Shaping a nanobody against a SAP domain-containing protein

Our target is a SAP domain-containing protein from Flavobacteriaceae, or possibly one domain of it. The site consists mostly of strands, where isoleucines lie among glutamates and lysines.

Target sequence: MNKVYKYQTDFDQIKNICNCPQSEYFEYSEKESFRFVFSDNAHPNNFLPPAKINPKRFLSKSELERCEALGLSMYGKKSGAIDKFNDLIATFKNFKKVIGTHIAIGIIEKEDGHITDEDEITHFDMYEFKDIDLSKKFNIIEEL

Starting nanobody: EVQLVESGGGLVQAGGSLRLSCVASGITFSKRRMAWYRQPPGNERDWVATIGRSLTLYADSVKGRFTVSRDNAKNTLYLQMNSLEPEDTATYYCWDNYHKIWGQGTLVTVSS

Predicted starting complex, target first:
Amino acid sequence: MNKVYKYQTDFDQIKNICNCPQSEYFEYSEKESFRFVFSDNAHPNNFLPPAKINPKRFLSKSELERCEALGLSMYGKKSGAIDKFNDLIATFKNFKKVIGTHIAIGIIEKEDGHITDEDEITHFDMYEFKDIDLSKKFNIIEEL
Amino acid sequence: EVQLVESGGGLVQAGGSLRLSCVASGITFSKRRMAWYRQPPGNERDWVATIGRSLTLYADSVKGRFTVSRDNAKNTLYLQMNSLEPEDTATYYCWDNYHKIWGQGTLVTVSS
Repeated sequence: MNKVYKYQTDFDQIKNICNCPQSEYFEYSEKESFRFVFSDNAHPNNFLPPAKINPKRFLSKSELERCEALGLSMYGKKSGAIDKFNDLIATFKNFKKVIGTHIAIGIIEKEDGHITDEDEITHFDMYEFKDIDLSKKFNIIEEL
Repeated sequence: EVQLVESGGGLVQAGGSLRLSCVASGITFSKRRMAWYRQPPGNERDWVATIGRSLTLYADSVKGRFTVSRDNAKNTLYLQMNSLEPEDTATYYCWDNYHKIWGQGTLVTVSS
């Protein structure tokens, strides 16, 4: 109840669905996590969710889609991130320009934000709390 | 005011070992993320290792040779460095992610 999300103002605009970002979240203490980033650690998109990178793209989307686009995509295993990368390069020539050129690893903690459970390739979404800056908590380990 | 002070650096021959310490003062250590970085002469700081509550992460260049640990009772972060190579020569810094502070650094020189 004392949690305020980094993008709370955006979530407050989503009025007609419950559970944005969600009322139930996956319980964790800390979690090894992988994310696509650009090699410039100061790159503005490295730790911005899609709805903050390109807000205009989401104006016509459903409230559920806009809610999900306020999360940061992460992977529980490097192999899951690589699987996703391979799928995306097979369908999108501009993938690296939009998503990233490298994989970074970090440890996220329950005090950083709420997360969803992993899917089959270990993808999950992370919803940062207010005043959290993840950019110095992840370190590049591999060029894609 | 939080201060981090590194020690344990020095001159060592290739293949040798060193144990670095980072002592925190002004706070009690928490189980928060802390890290070791190193700055080779004339270069930028490079990530070495991160320690969380139970997880540890290592840069590929040190994996298998270095071990990060901490002793909360002594308010101290450690870096055990084995099988040292000349390329490990650098000033080593500890980093407290929560307070966003660096230590002053300790120099490690590895000679052939």

Numbering runs sequentially along each chain and follows no antibody scheme. Every structure here, and every gain, loss or tie, is computed rather than measured.

At the outset, the binder's CDR1 and CDR2 loops pair arginines with target Glu109 and Glu111, while CDR2 leucines cover target Ile107. Each round makes swaps in the template, the best design so far.

In the model, does p.Lys31Ile tighten or loosen the complex? Prediction: it loosens it. Binder Lys31, in CDR1, has no steady partner, yet the isoleucine variant cannot be placed reliably on the target. The contacts do not explain this.

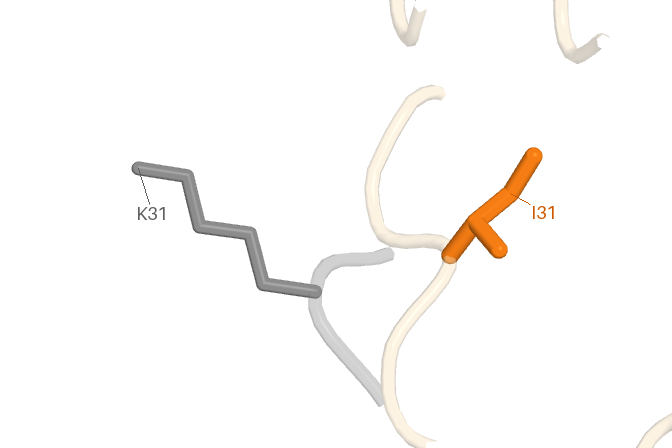
Here p.Lys31Ile is laid onto the template's pose, old side chain gray and new orange, with no target residue (otherwise blue) near enough to draw. These views use one predicted model apiece and draw its polar contacts as dashes; the text follows the consensus of the predictions, so the two can differ.

Is p.Ile51Met/p.Ser54Tyr affinity-enhancing, affinity-reducing or neutral? Prediction: affinity-reducing. In CDR2, Ile51 grazes target Ile107, and Ser54 hydrogen-bonds to target Glu30. The variant finds no convincing fit. Tyrosine may be too bulky here, but the methionine could also be responsible.

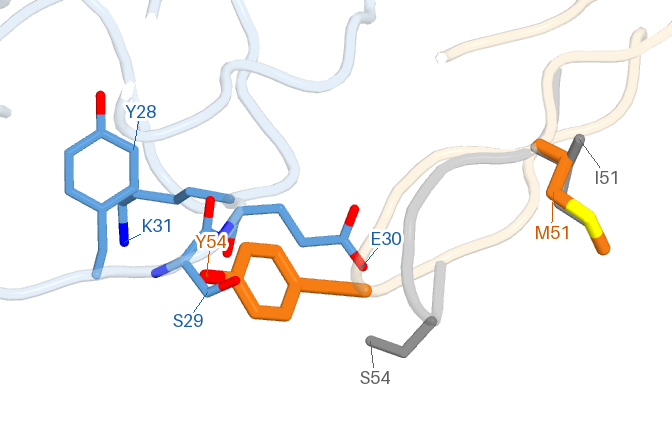
The p.Ile51Met/p.Ser54Tyr variant is laid onto the template's pose beside target Tyr28 through Lys31.

May I ask whether p.Leu57Thr/p.Asn97Thr is bad news for binding? Prediction: yes, it is. Leu57 of CDR2 lies across target Glu32, Ile105, Gly106 and Ile107, while Asn97 of CDR3 rests on target Lys137. After the swaps, the binder's placement is uncertain. A small, polar threonine probably covers the isoleucines poorly, though neither swap is tested alone.

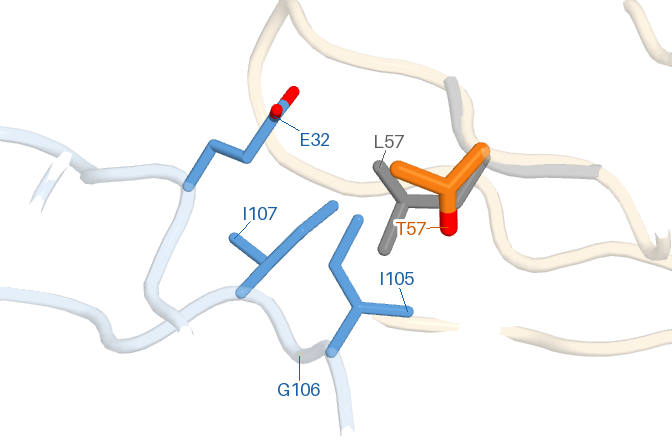
The p.Leu57Thr swap is overlaid on the template's pose by target Glu32, Ile105, Gly106 and Ile107.

Does p.Arg33Lys make the modelled complex tighter or looser? Prediction: looser. Arg33 of CDR1 forms salt bridges with target Glu109 and Asp112 and hydrogen-bonds to the backbone of target Ile107, but it also sits near the like charge of target Lys137. With lysine, no dependable arrangement emerges. It plausibly keeps the repulsion while losing arginine's reach and spread of hydrogen bonds.

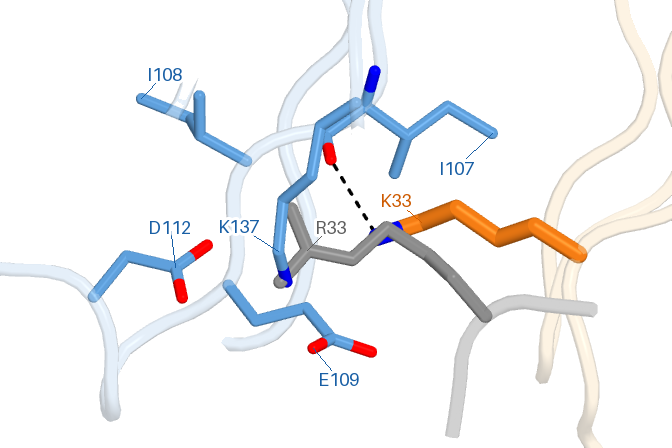
The p.Arg33Lys swap appears with target Ile107, Glu109, Asp112 and Lys137.

How would you classify the effect of p.Lys100Gln on affinity? Prediction: strongly enhancing, and this variant becomes the template. In CDR3, Lys100 has no lasting contact, and glutamine only brushes target Lys136. So light a touch hardly accounts for the gain, which more likely comes from removing a positive charge near that target lysine.

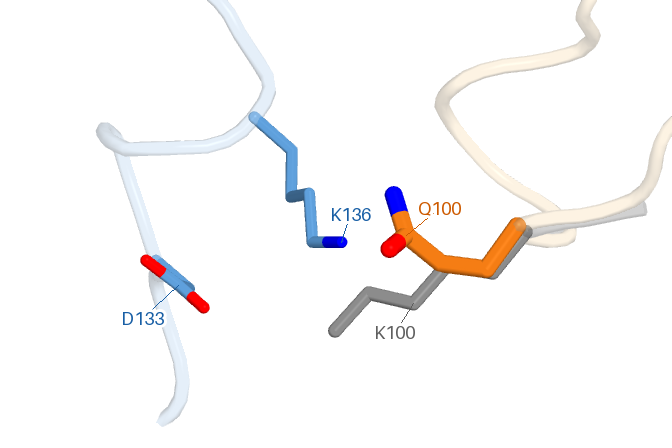
The p.Lys100Gln swap appears with target Asp133 and Lys136.

Would you say p.Arg53Lys is bad news for binding? Prediction: yes, so the template stands. Both side chains lean on target Glu30, and the backbone hydrogen bond to it survives. However, this CDR2 position loses its salt bridges to target Glu109 and Glu111, perhaps because lysine spans the two less easily.

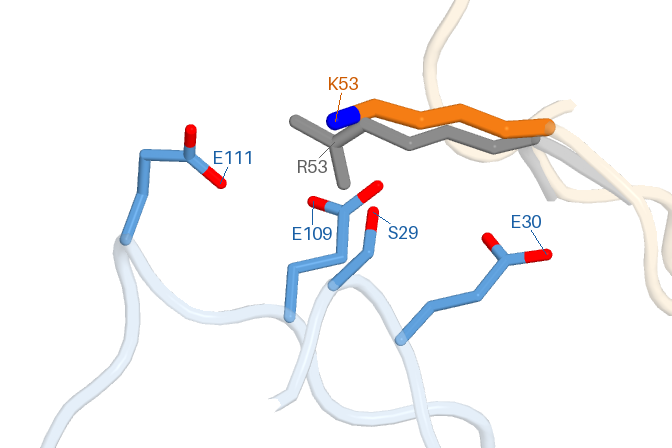
The p.Arg53Lys swap is shown among target Ser29, Glu30, Glu109 and Glu111.

Does p.Arg33Tyr/p.Arg53Lys tighten or loosen the computed complex? Prediction: it tightens it, and both swaps are kept. Tyr33 gives up arginine's salt bridges, stays against target Ile107 and Lys137, and hydrogen-bonds to the latter's backbone. Binder Lys53 retains a bridge to target Glu111, and framework Tyr37 settles against target Asn139. Since p.Arg53Lys alone does worse, the tyrosine makes the difference, possibly by covering this patch without repelling target Lys137.

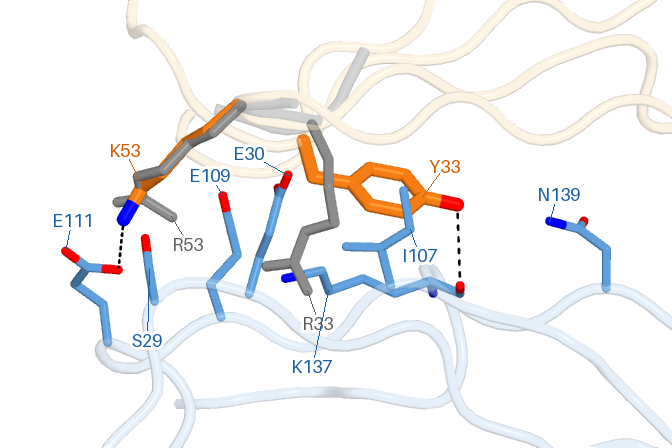
The p.Arg33Tyr/p.Arg53Lys pair is shown with target Glu30, Ile107, Glu111, Lys137 and Asn139.

Should we class p.Tyr33Ile/p.Thr56Ala as enhancing affinity, reducing it or neutral? Prediction: enhancing, and both enter the template. Ile33 keeps contact with target Lys137 without the hydrogen bond, while CDR2 position 56 has no steady partner either way. Binder Thr50 and Asn97 gain hydrogen bonds to target Asn139. Binder Lys53 stops leaning on target Glu30 and moves its bridge from target Glu111 to Glu109, where binder Arg32 loses its own. A nonpolar residue seems sufficient at 33, though the credit cannot be divided.

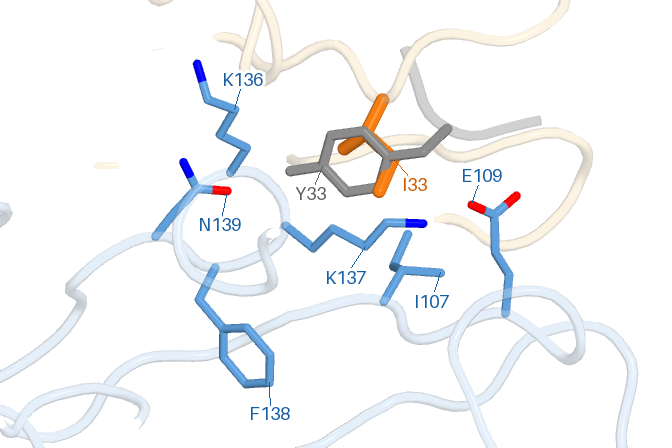
The p.Tyr33Ile swap is drawn with target Ile107, Glu109 and Lys136 through Asn139.

If I may ask, is p.Lys31Asn/p.Tyr98Thr bad news for binding? Prediction: no, it is good news, and both carry forward. Asn31 just reaches target Glu109, while CDR3 position 98 lets go of target Lys136. Binder Arg32 nestles against target Glu109 and Glu111 and regains its bridge, as the previous round's new hydrogen bonds and bridge disappear. The benefit may lie in how CDR1 is seated, but either swap could cause it.

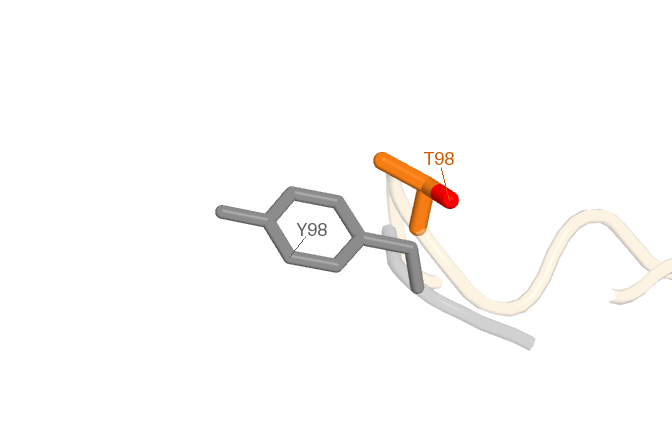
For p.Tyr98Thr, the old binder is laid onto the new pose, with no target residue in range.

In the model, does p.Leu55Arg/p.Trp95Glu tighten or loosen the complex? Prediction: it loosens it greatly. Leu55 of CDR2 fits against target Glu30, Lys31, Glu32 and Ile107, and Trp95 of CDR3 lies on target Lys136. The variant has no trustworthy placement. Although the new charges look complementary to the target, they probably cannot replace the lost nonpolar surface. Which swap costs more is unknown.

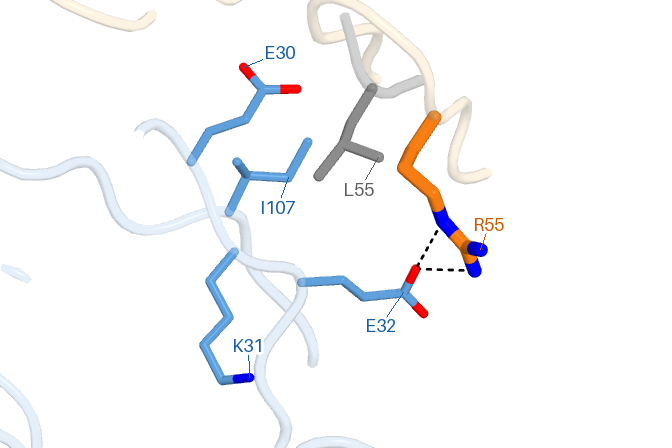
The p.Leu55Arg swap appears with target Glu30, Lys31, Glu32 and Ile107.

Is p.Ser54Lys/p.His99Asn affinity-enhancing, affinity-reducing or neutral? Prediction: affinity-reducing. Position 54 keeps its backbone bond to target Glu30 but loses the side-chain one, and CDR3 position 99 has no stable contact before or after. Binder Arg32 leaves target Glu109 and Glu111. New links from binder Thr50, Asp60 and Asn97 to target Asn139, Lys78 and Lys136, respectively, apparently do not compensate.

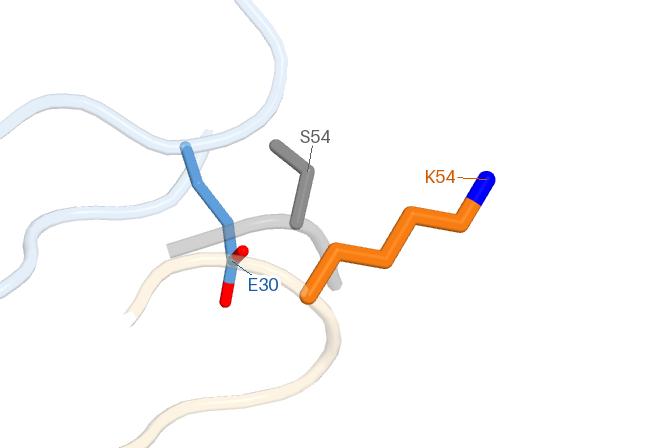
The p.Ser54Lys swap is shown beside target Glu30.

Might p.Phe29Ile/p.Ser54Lys be bad news for binding? Prediction: yes. Neither residue at CDR1 position 29 engages the target steadily. Again the serine's side-chain bond to target Glu30 goes, as does binder Arg32's hold on the glutamates. The shared swap casts suspicion on Lys54 without isolating it.

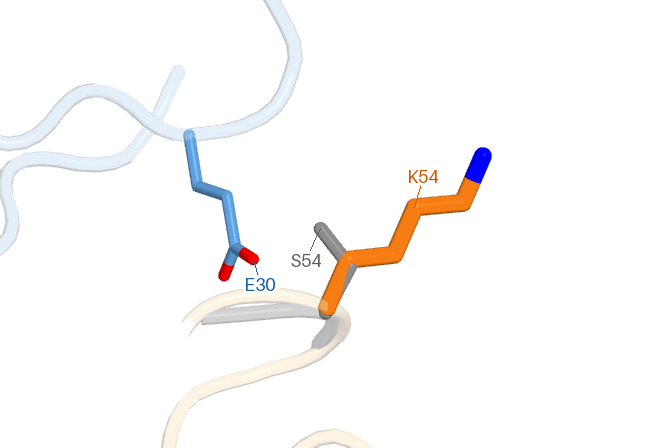
Target Glu30 is drawn with this variant's p.Ser54Lys swap.

Does p.His99Asn alone tighten or loosen the modelled complex? Prediction: it loosens it. Neither side chain has a steady partner, yet binder Arg32 again loses target Glu109 and Glu111, while binder Gln100 presses closer to target Lys136. The effect looks indirect, perhaps through loop shape.

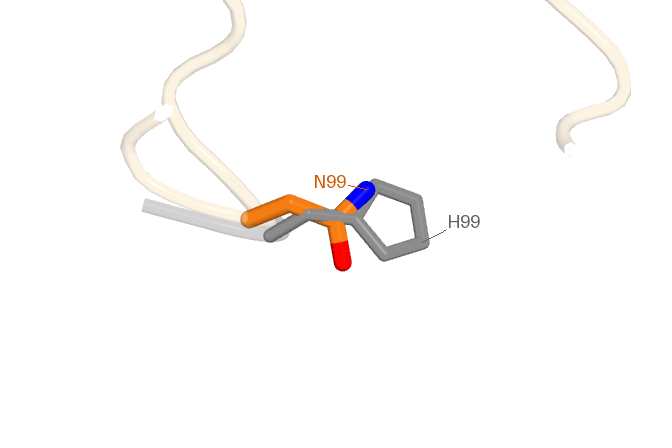
The p.His99Asn swap has no target residue close enough to draw.

Where does p.Lys53Arg/p.Ser54Ile fall for affinity: enhancing, reducing or neutral? Prediction: reducing. Arg53 rests on target Glu30 and restores bridges to target Glu109 and Glu111, but Ile54 holds target Glu30 by its backbone alone. Losing serine's hydroxyl may outweigh the added bridges, which fits the poorer showing of every variant that replaces Ser54.

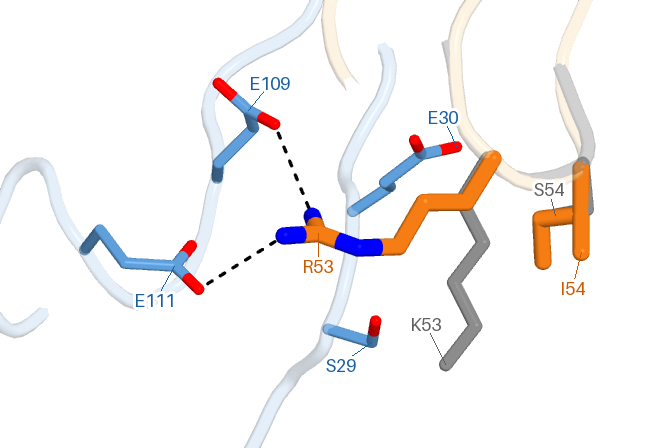
The p.Lys53Arg/p.Ser54Ile pair appears with target Ser29, Glu30, Glu109 and Glu111.

May I ask whether p.Phe29Ile/p.Arg32Asp is bad news for binding? Prediction: neither good nor bad, and the template stays. Position 29 remains unengaged, and Asp32 abandons target Glu109 and Glu111, while the repulsion with target Lys137 ends. Binder Lys53 now bridges to target Glu109, and binder Thr50 reaches target Ile107 and Asn139, although binder Ile33, Leu57 and Asn97 lose some packing. These changes may roughly cancel.

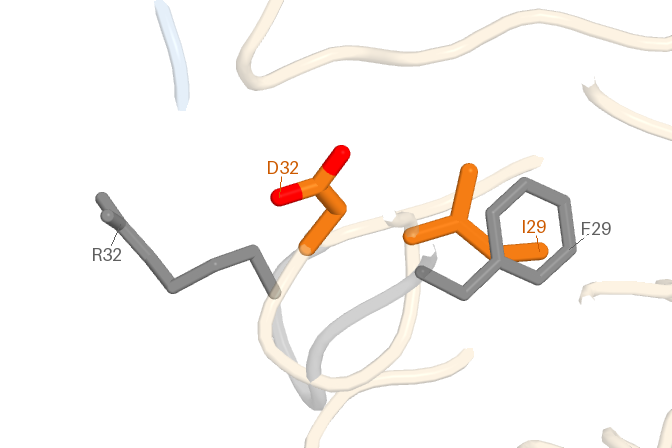
For p.Phe29Ile/p.Arg32Asp, the old binder is laid onto the new pose, with no target residue in range.

Is the computed complex tighter or looser with p.Asn31Tyr? Prediction: looser. Asparagine's faint touch on target Glu109 vanishes, and tyrosine finds no partner. That explains little, but together with the isoleucine result it suggests that binder position 31 is ill suited to bulky, hydrophobic groups.

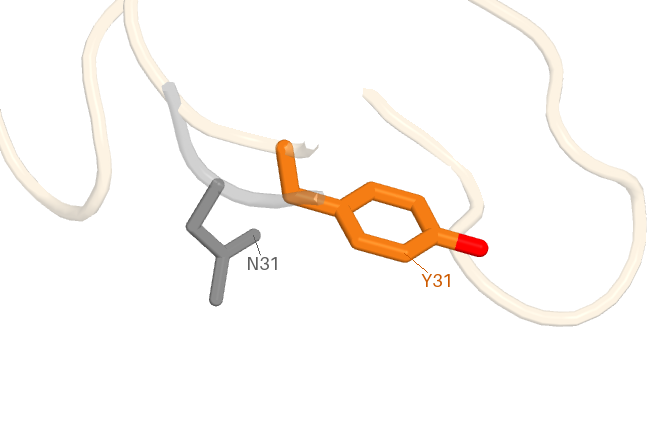
The p.Asn31Tyr swap is shown with no target residue near enough to draw.

The best design is therefore the template from round nine, p.Lys31Asn/p.Arg33Ile/p.Arg53Lys/p.Thr56Ala/p.Tyr98Thr/p.Lys100Gln. It is predicted to do far better than the start, and its interface is modelled with confidence.

Final nanobody: EVQLVESGGGLVQAGGSLRLSCVASGITFSNRIMAWYRQPPGNERDWVATIGKSLALYADSVKGRFTVSRDNAKNTLYLQMNSLEPEDTATYYCWDNTHQIWGQGTLVTVSS

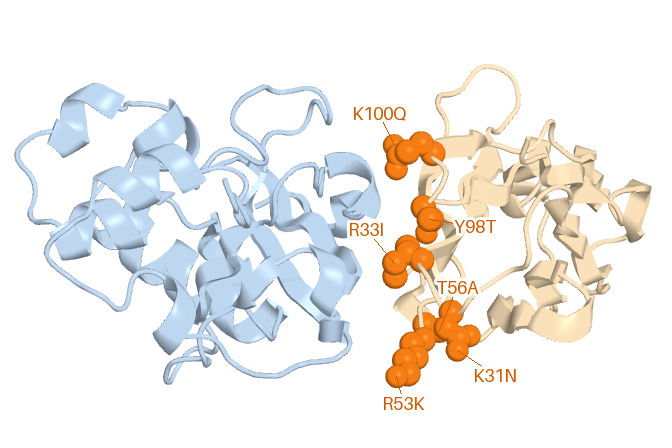
The whole final complex shows the target in pale blue, the binder in pale orange and the changed side chains as orange spheres.

What, then, does this target want? The predictions favor a CDR2 whose backbone at 53 to 55 bonds to target Glu30, with serine's small hydroxyl at 54 and leucines at 55 and 57 over target Ile107. Framework Tyr37 and Trp47 add aromatic surface around target Asn139, while binder Trp95 and Asn97 rest on target Lys136 and Lys137.

Near those lysines, the predictions favor uncharged binder residues: glutamine at 100, the clearest single gain, and isoleucine or tyrosine at 33. A positive side chain reaching target Glu109 seems useful, whether from binder position 32 or 53. The models argue against bulky hydrophobic groups at 31, asparagine at 99, and charges at 55 and 95 together, and they warn that extra salt bridges need not make a better design.